# Mutating an antibody Fv against a Nocardia recombinase domain

The target is a Nocardia protein containing a resolvase/invertase-type recombinase catalytic domain, and the sequence here may be just one domain of it. The site takes in its N-terminus and nearby loops and helices, with acidic side chains lying beside hydrophobic ones.

Target sequence: MTFLALGYLRTDVSRQQREWDEARIRSLARRLGYDLADTIACDADDPVQVQRLMETVHELDVEAVIVPTADHFDEHTVPAELIKVTDVITVAPEQTFARWSTGALPRHD

Starting Fv: VH: EVQLEESGPELVRPGTSVKISCKASGYKFTYLRIGWVKQRPGHGFEWIGDINPNDGDTTNNEKFRGKAILTADTSSSTAYMQLSSLTSEDSAVYFCARLGGSSYDYDYWGQGTSVTVSS VL: DIVLTQAAFSNPVTLGASASISCRSSKSLLHNRGRNFLYWYLQKPGQSPQLLIYQASKRFSGAPDRFSGSGSGTDFTLRISRVEAEDVGVYYCAQNLEDPLTFGGGTKLEIK

Predicted structure:
Amino acid sequence: MTFLALGYLRTDVSRQQREWDEARIRSLARRLGYDLADTIACDADDPVQVQRLMETVHELDVEAVIVPTADHFDEHTVPAELIKVTDVITVAPEQTFARWSTGALPRHD
Amino acid sequence: EVQLEESGPELVRPGTSVKISCKASGYKFTYLRIGWVKQRPGHGFEWIGDINPNDGDTTNNEKFRGKAILTADTSSSTAYMQLSSLTSEDSAVYFCARLGGSSYDYDYWGQGTSVTVSS
Amino acid sequence: DIVLTQAAFSNPVTLGASASISCRSSKSLLHNRGRNFLYWYLQKPGQSPQLLIYQASKRFSGAPDRFSGSGSGTDFTLRISRVEAEDVGVYYCAQNLEDPLTFGGGTKLEIK
């Protein structure tokens, strides 16, 4: 049984380190027991980067998104809306933003 | 719409090889594994293996080690299965199928490729 | 290898009645977080299989709501309410907990 992960990076953040960043994502995915489906690379000009990522997460039923650092997101911060739908894992520093630890508790109103 | 289109029926001689194709459309080919399943009357379904098109990694049923080789061509969005050293036991319908996400098993299937091994 | 056992034929049913199809696993299919890696497929005559139920009880997109799955661990049931003529075919359970992936022998739905 295999749980899926997606890699994510911005090419304007990785720049010349892109191959290293992709390798680090793949290595971490393997060590943590994920099957890495792809690493999605976005340009600075993509207007809906996180929204498109969330749609892919839902479509593929992905368990985690793996990124080199939080710098690949706006304001250098892992988006709360992304964590609500999947775990997010940074490579450096290695840190897991688990969906149930940072997403709101279910409301039973 | 997700579609998997397999190559047409094969009539082949014992001891030869055959290569079946599975062309995927309607999603990004590299995102999900493509698996292969054999169906014969009286033997049900037998899983052969799967391939991750992104890096070519395969998981194979030991029963088919040496019999089936799985490959993928990302430029054409096509997965392949080559069956070698064919015998009458290889006569079957072969399906490709997409392994859908972490929660799903094979969610979309090709139409099946009939292979008949005849002397 | 995990063996999935199904009867070859369902109990015959009339159109509009309910049918139940059982699957027994040689090993528990219940895994972490309460997921059962048990799946149900329908193969209609002359067609490829189609996924109906995933994780024992969840309907796949496009599966009619008259199909429901239940059970956990080693014993699983597919229930078809209000059986229609288009439901004729062979129903397979499958497991994706361990390699090799394995299928039950299939249960043919019989209509009186």
């Amino acid at each position: 049984m295999t749980f899926l992960a997606l890699g994510y990076l911005r090419t304007d953040v990785s720049r010349q380190q892109r191959e290293w960043d992709e390798a680090r994502i793949r290595s971490l995915a393997r060590r943590l027991g994920y099957d890495l489906a792809d690493t999605i690379a976005c340009d600075a000009d993509d207007p809906v980067q996180v929204q498109r990522l969330m749609e892919t997460v839902h479509e593929l039923d992905v368990e985690a998104v793996i990124v080199p650092t939080a710098d690949h997101f706006d304001e250098h911060t892992v988006p709360a809306e992304l964590i609500k739908v999947t775990d997010v894992i940074t490579v450096a520093p290695e840190q897991t933003f688990a969906r149930w630890s940072t997403g709101a508790l279910p409301r039973h109103d | 719409e997700v579609q998997l289109e397999e190559s047409g029926p094969e009539l082949v001689r014992p001891g030869t090889s055959v290569k079946i194709s599975c062309k995927a459309s309607g999603y990004k080919f590299t995102y999900l594994r493509i698996g292969w399943v054999k169906q014969r009357p009286g033997h049900g379904f037998e899983w052969i293996g799967d391939i991750n098109p992104n890096d070519g990694d395969t998981t194979n049923n030991e029963k088919f080690r040496g019999k089936a080789i799985l490959t993928a061509d990302t430029s054409s969005s096509t997965a392949y299965m080559q069956l070698s050293s064919l015998t009458s036991e290889d006569s079957a319908v072969y399906f490709c199928a997409r392994l859908g996400g972490s929660s799903y098993d094979y969610d979309y299937w090709g139409q099946g490729t009939s292979v008949t091994v005849s002397s | 290898d995990i063996v999935l056992t199904q009867a070859a034929f369902s109990n015959p049913v009339t159109l509009g009645a309910s049918a139940s199809i059982s699957c027994r696993s040689s090993k528990s299919l219940l895994h972490n977080r309460g997921r059962n890696f048990l799946y149900w497929y329908l193969q209609k005559p002359g067609q490829s299989p189609q996924l109906l139920i995933y994780q024992a009880s969840k309907r796949f997109s496009g599966a009619p709501d008259r199909f429901s799955g239940s059970g956990s661990g080693t014993d699983f049931t597919l229930r078809i309410s209000r059986v229609e003529a288009e439901d004729v075919g062979v129903y397979y359970c499958a497991q994706n907990l361990e390699d090799p992936l394995t299928f039950g022998g299939g249960t043919k739905l019989e209509i009186k």

All structures and binding effects below are computed, and none has been measured. Numbering runs sequentially along each chain, without an antibody numbering scheme.

In the starting model, heavy-chain Tyr31 rests against target Asp38 and Leu60, while heavy-chain Lys28 and Arg33 pair with target Asp38 and Asp35, respectively. CDR-H3 lies by target Asp61, and the light chain covers target Met1, Phe3 and Glu63. Each trial is made on, and compared with, the current lead, which at first is this starting Fv.

## Light-chain F37T

With F37T in CDR-L1, predicted affinity is about the same, and the lead stays. Light-chain Phe37 lies against target Met1 and Phe3, whereas threonine reaches only Met1. Heavy-chain Ser102 also loses touch with Phe3, but light-chain Arg33 moves against that ring, which may compensate.

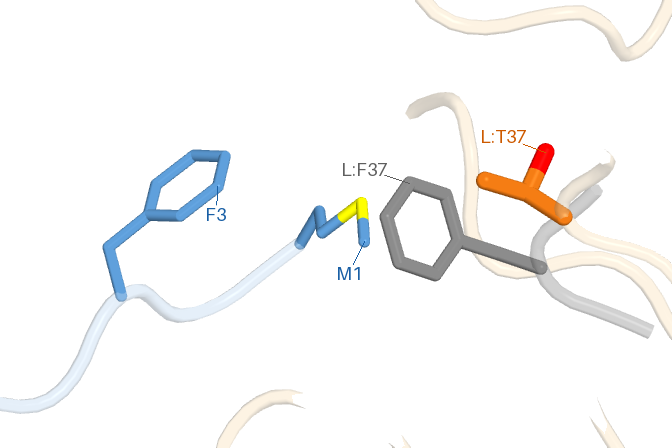
Light-chain F37T beside target Met1 and Phe3, with the old side chain in gray, the new one in orange and target residues in blue. Throughout, dashed lines are the polar contacts of just the one model drawn; the text goes by what most predictions agree on, which may be fewer bonds.

## Heavy-chain S102M

S102M in CDR-H3 makes predicted affinity far lower and is dropped. Heavy-chain Ser102 nestles against target Phe3 and Glu63 and hydrogen-bonds to the backbone of Leu4 and Asp61. The methionine variant cannot be placed reliably. A longer side chain without a hydroxyl probably fits poorly so close to the target backbone.

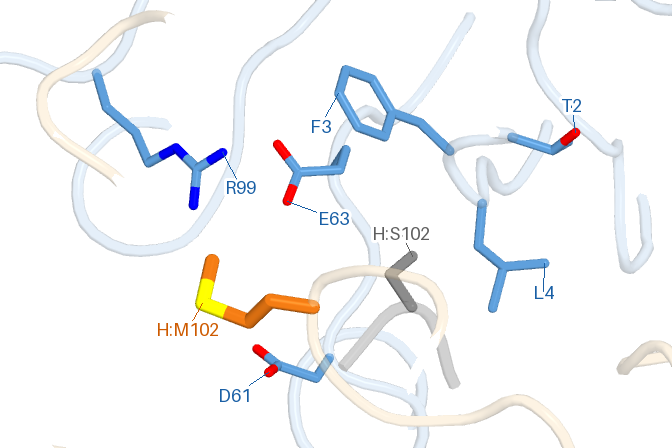
Heavy-chain S102M with target Thr2, Phe3, Leu4, Asp61, Glu63 and Arg99.

## Light-chain N96D

Predicted affinity hardly moves with N96D in CDR-L3, so asparagine stays. Light-chain Asn96 only grazes target Met1, while aspartate hydrogen-bonds to its backbone. Heavy-chain Ser103 settles against target Asp61, but Ser102 leaves target Phe3, so the gains and the loss may cancel.

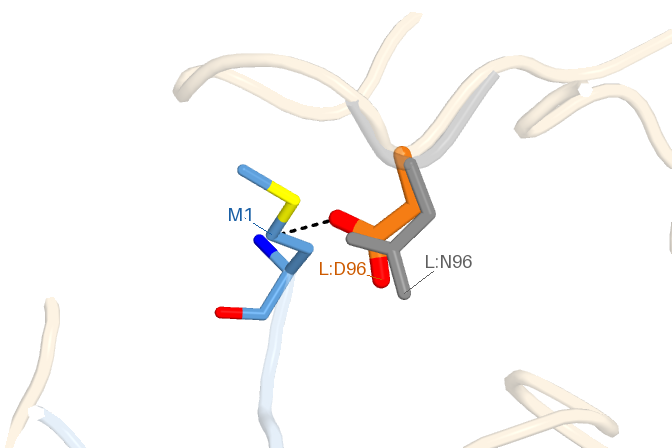
Light-chain N96D at target Met1, with the old binder overlaid on the new pose.

## Heavy-chain T30S

T30S in CDR-H1 leaves predicted affinity essentially unchanged and is not kept. Threonine and serine both just brush target Ala37, so the methyl group that separates them seems to contribute little.

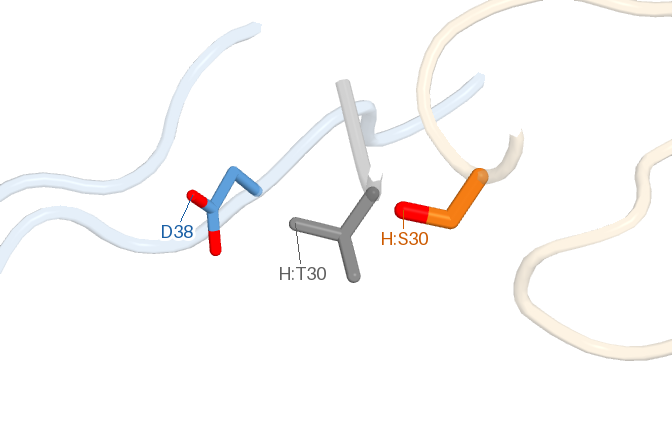
Heavy-chain T30S near target Asp38.

## Light-chain R35L

For R35L in CDR-L1, predicted affinity is lower, and the lead keeps arginine. Light-chain Arg35 forms a salt bridge with target Glu63, which leucine cannot do. Losing that charge pair is a plausible cause, though the mutant's pose is too uncertain to inspect.

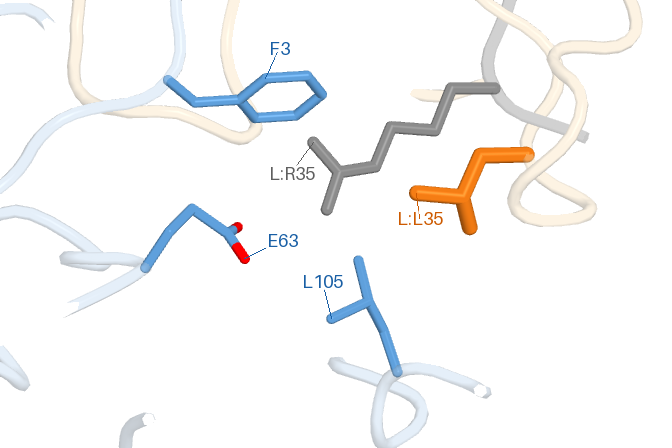
Light-chain R35L with target Phe3, Glu63 and Leu105.

## Heavy-chain S103N

S103N in CDR-H3 gives lower predicted affinity and is discarded. Heavy-chain Ser103 hydrogen-bonds to target Asp61 through both backbone and side chain. Asparagine is also polar, but it is larger and may not match that geometry. No dependable pose emerges to check this.

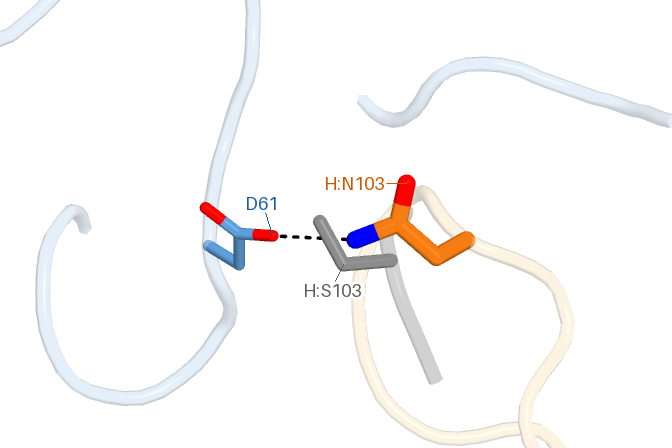
Heavy-chain S103N beside target Asp61.

## Heavy-chain Y104R

Predicted affinity is higher with Y104R in CDR-H3, and this variant becomes the current lead. Heavy-chain Tyr104 has no consistent target contact. Arginine lies along target Met1 and Phe3 and hydrogen-bonds to the backbone of Thr2, using both its long aliphatic stem and its polar groups.

Nearby, heavy-chain Ser102 gains contact with target Asp61 and a hydrogen bond to the Glu63 backbone, and light-chain Arg33 meets target Arg99. Heavy-chain Ser103 gives up its side-chain bond to Asp61. The benefit probably comes from engaging an idle position, perhaps helped by positive charge near an acidic surface.

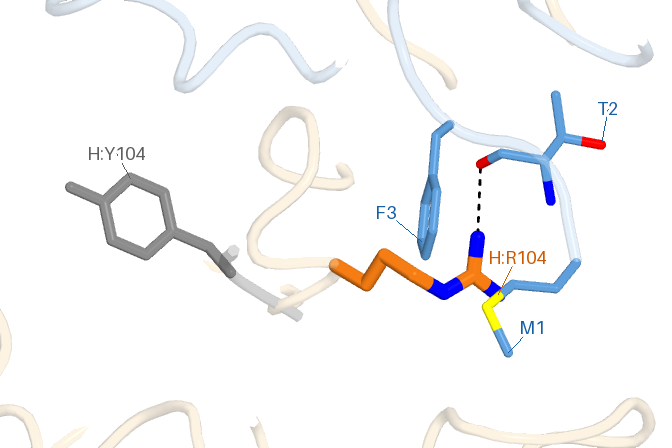
Heavy-chain Y104R with target Met1, Thr2 and Phe3, the old binder overlaid on the new pose.

## Heavy-chain D105G

D105G in CDR-H3 yields higher predicted affinity and joins Y104R in the current lead. Neither aspartate nor glycine holds a target contact here, so the effect looks indirect. Heavy-chain Ser103 recovers its side-chain bond to target Asp61, the Ser102 backbone gains a bond to the same residue, and light-chain Arg33 pairs with target Asp87.

In exchange, heavy-chain Ser102 loses its bond to the target Glu63 backbone, and Arg104 releases target Met1 and Thr2. Glycine may let the loop settle better, or removing a negative charge may ease the approach to an acidic site. This trial cannot separate the two.

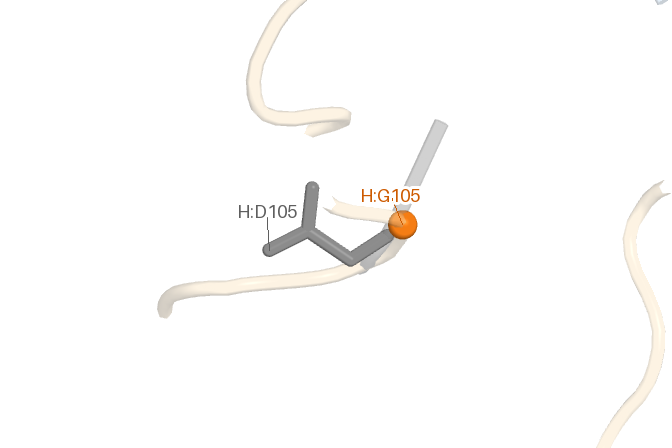
Heavy-chain D105G, with no target residue near enough to be drawn.

## Heavy-chain G100W

With G100W in CDR-H3, predicted affinity is far lower, so the lead is unchanged. Heavy-chain Gly100 skims target Asp61, and tryptophan merely skims Glu59. Meanwhile, heavy-chain Ser102 and Ser103 both lose hydrogen bonds to Asp61, suggesting that the large ring disturbs the loop that presents them.

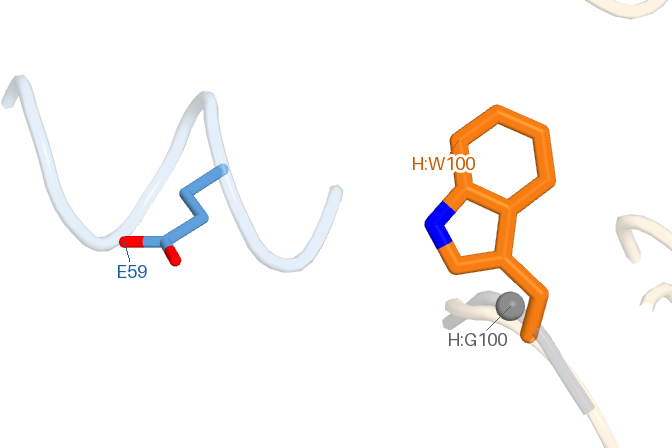
Heavy-chain G100W near target Glu59.

## Light-chain F37L

F37L in CDR-L1 sends predicted affinity far lower and is rejected. Leucine keeps neither of phenylalanine's contacts with target Met1 and Phe3. Lost aromaticity alone is a weak explanation, since threonine is tolerated in the starting Fv. Threonine does retain Met1, which may matter, but the two mutations are also tested in different CDR-H3 backgrounds.

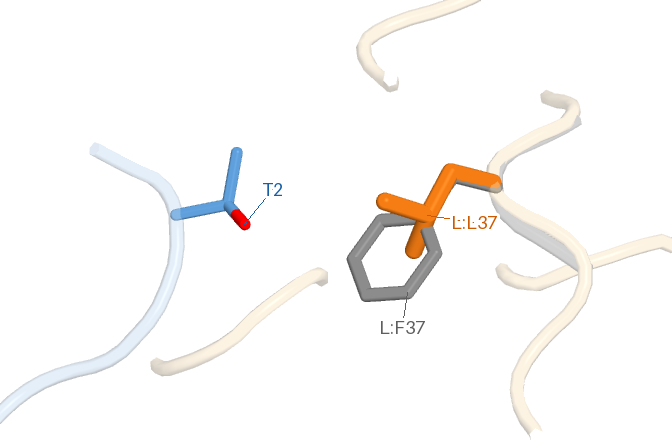
Light-chain F37L near target Thr2, with the old binder overlaid on the new pose.

## Light-chain R33K

Predicted affinity holds roughly level with R33K in CDR-L1, and arginine remains. In the current lead, light-chain Arg33 forms salt bridges with target Glu63 and Asp87 while sitting close to the like-charged Arg99. Lysine preserves those bridges, avoids Arg99 and touches target Trp100. Heavy-chain Ser102 also regains its bond to the Glu63 backbone. Either basic side chain appears to serve.

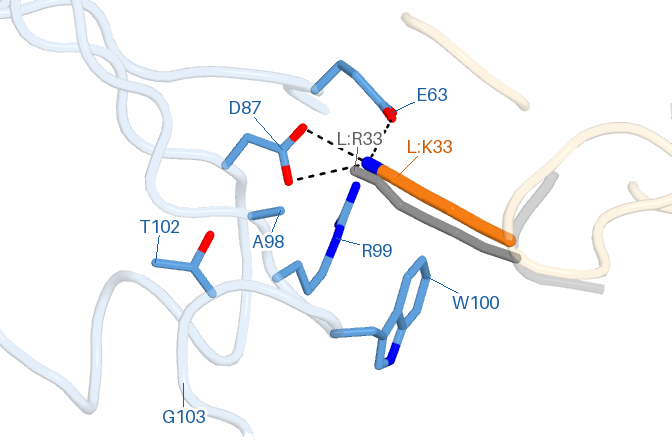
Light-chain R33K among target Glu63, Asp87, Ala98, Arg99, Trp100, Thr102 and Gly103.

## Heavy-chain S102K

S102K in CDR-H3 results in far lower predicted affinity and is not carried forward. Lysine still touches target Phe3 but loses serine's hydrogen bonds to Leu4 and Asp61, and the heavy-chain Ser103 backbone detaches from Asp61 too. Together with methionine, this suggests that the position needs a small hydrogen-bonding residue, even with acids nearby.

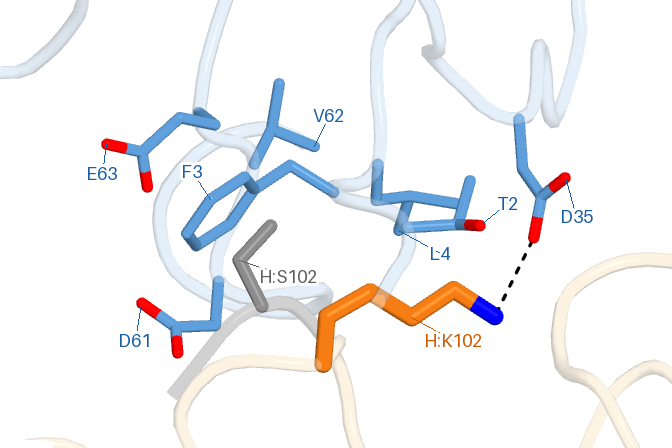
Heavy-chain S102K with target Thr2, Phe3, Leu4, Asp35, Asp61, Val62 and Glu63.

## Heavy-chain K28D

Predicted affinity is lower for K28D in CDR-H1, so lysine stays. In the current lead, heavy-chain Lys28 only brushes target Asp38. Aspartate makes no lasting contact, and light-chain Arg33 picks up target Trp100. These small shifts explain little, but reversing the charge near Asp38 could replace a loose attraction with repulsion.

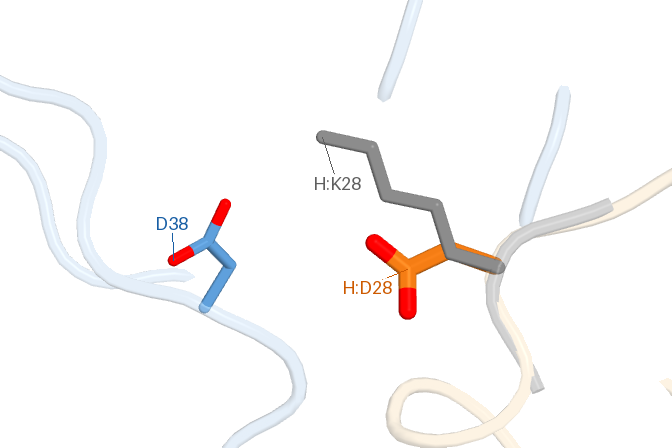
Heavy-chain K28D near target Asp38.

## Light-chain G34R

G34R in CDR-L1 makes no real difference to predicted affinity and is left out. Where glycine has no regular contact, arginine leans on target Trp100 and hydrogen-bonds to its backbone. However, neighboring light-chain Arg33 loses its bridges to target Glu63 and Asp87, along with its proximity to Arg99. This looks like an even trade.

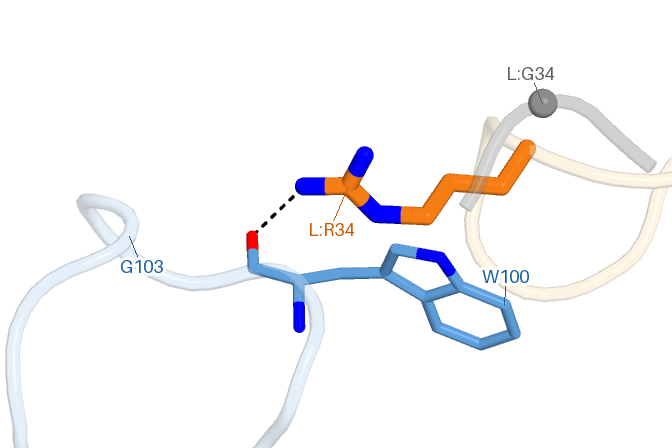
Light-chain G34R with target Trp100 and Gly103.

## Heavy-chain Y31N

Y31N in CDR-H1 leads to lower predicted affinity, and tyrosine is retained. Heavy-chain Tyr31 covers target Ala37, Asp38 and Leu60 and hydrogen-bonds to Asp38. The shorter asparagine keeps Ala37 and Leu60 but misses Asp38. Heavy-chain Lys28 forms a salt bridge there instead, which apparently cannot replace tyrosine's broad ring and hydrogen bond.

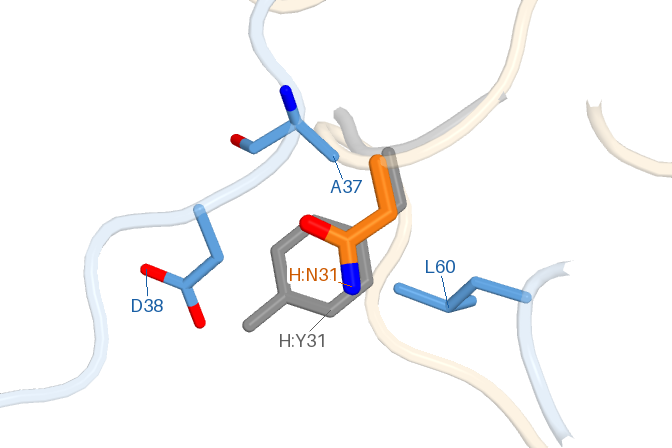
Heavy-chain Y31N against target Ala37, Asp38 and Leu60.

## Heavy-chain S103D

With S103D in CDR-H3, predicted affinity comes out lower, and the mutation is dropped. Serine's hydrogen bonds to target Asp61 give way to a carboxylate close to both Asp61 and Glu63, where repulsion is likely. Heavy-chain Ser102 shifts from target Phe3 toward Glu63 and loses its backbone's bonds to Asp61. New links from heavy-chain Lys28 to target Asp38 and heavy-chain Asn54 to the target Leu36 backbone do not make up the difference.

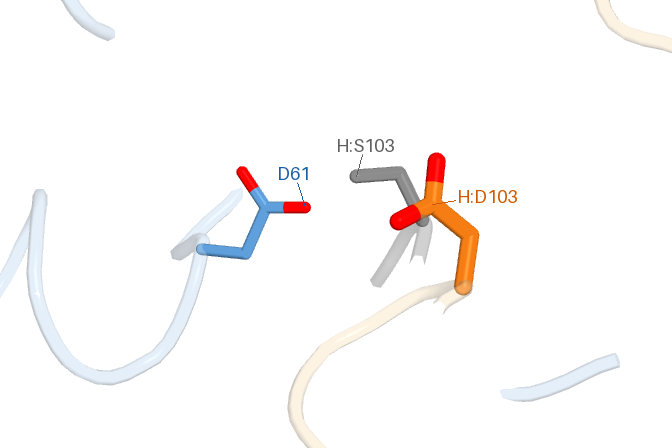
Heavy-chain S103D beside target Asp61.

## Heavy-chain G100N

Predicted affinity is far lower with G100N in CDR-H3, so glycine stays. Asparagine, like glycine, only grazes target Asp61. Heavy-chain Ser102 trades bonds with target Leu4 and Asp61 for bonds with Glu63, and Ser103 loses its side-chain bond to Asp61, although Arg104 returns to target Met1. Since asparagine and tryptophan both disrupt this network, the loop probably needs glycine's small size or backbone freedom.

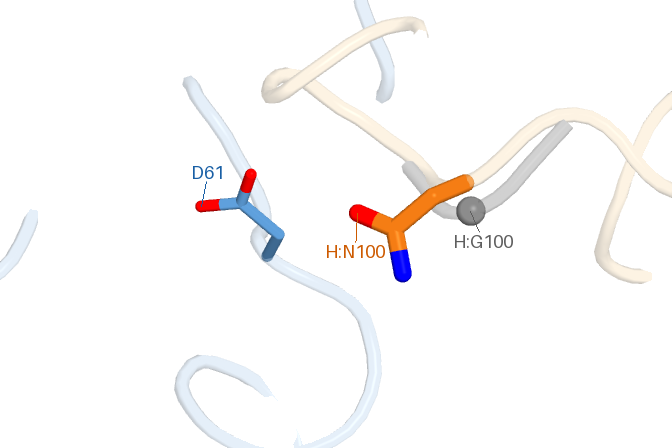
Heavy-chain G100N near target Asp61.

## Heavy-chain S103K

S103K in CDR-H3 gives far lower predicted affinity and is discarded. In place of serine's hydrogen bonds, lysine lies against target Asp61 and Glu63 and forms salt bridges with both. It also approaches target Arg99, and the heavy-chain Ser102 backbone loses its hold on Asp61. Neutral, acidic and basic replacements all fare worse, so serine's compact fit seems to matter more than charge matching.

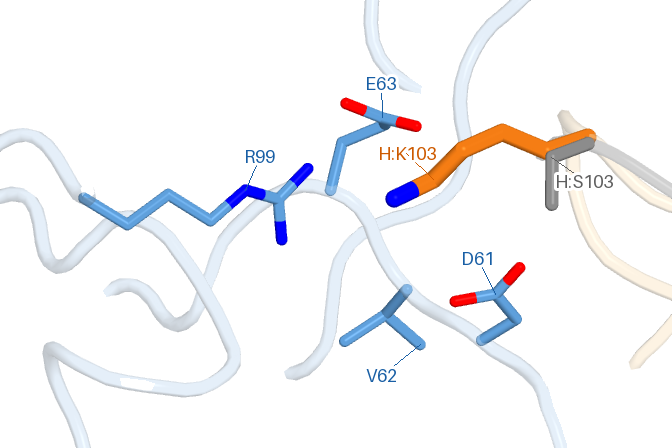
Heavy-chain S103K with target Asp61, Val62, Glu63 and Arg99.

## The final Fv and what the target wants

The best design carries heavy-chain Y104R/D105G. Its predicted affinity is far higher than that of the starting Fv, and the modelled interface is moderately confident.

Final Fv: VH: EVQLEESGPELVRPGTSVKISCKASGYKFTYLRIGWVKQRPGHGFEWIGDINPNDGDTTNNEKFRGKAILTADTSSSTAYMQLSSLTSEDSAVYFCARLGGSSRGYDYWGQGTSVTVSS VL: DIVLTQAAFSNPVTLGASASISCRSSKSLLHNRGRNFLYWYLQKPGQSPQLLIYQASKRFSGAPDRFSGSGSGTDFTLRISRVEAEDVGVYYCAQNLEDPLTFGGGTKLEIK

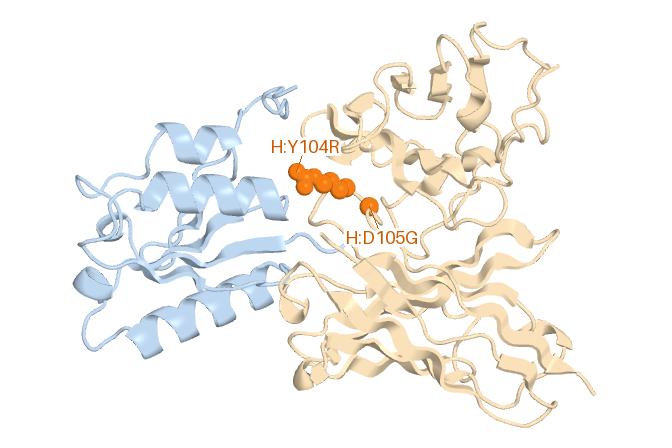
The final complex, with the target in pale blue, the binder in pale orange and side chains that differ from the start as orange spheres.

The predictions favor a CDR-H3 that fits closely around target Asp61 and the Leu4 backbone. That means small hydroxyl side chains at heavy-chain 102 and 103, supported by glycine at 100. Arginine is favored at heavy-chain 104, where it ends up bonded to the target His58 backbone, and glycine is preferred over aspartate at 105.

Around that center, the models favor heavy-chain Tyr31 over target Ala37, Asp38 and Leu60, and light-chain Phe37 against target Met1 and Phe3. Basic residues suit the surrounding acids: light-chain Arg35 at target Glu63, and arginine or lysine at light-chain 33 by target Glu63 and Asp87. Heavy-chain Arg33 also pairs with target Asp35, though no trial tests it.

The predictions argue against larger side chains at heavy-chain 100, 102 and 103, aspartate at heavy-chain 28, and leucine at light-chain 35 or 37. Even new salt bridges are not expected to help if they cost CDR-H3 its hydrogen bonds to target Asp61.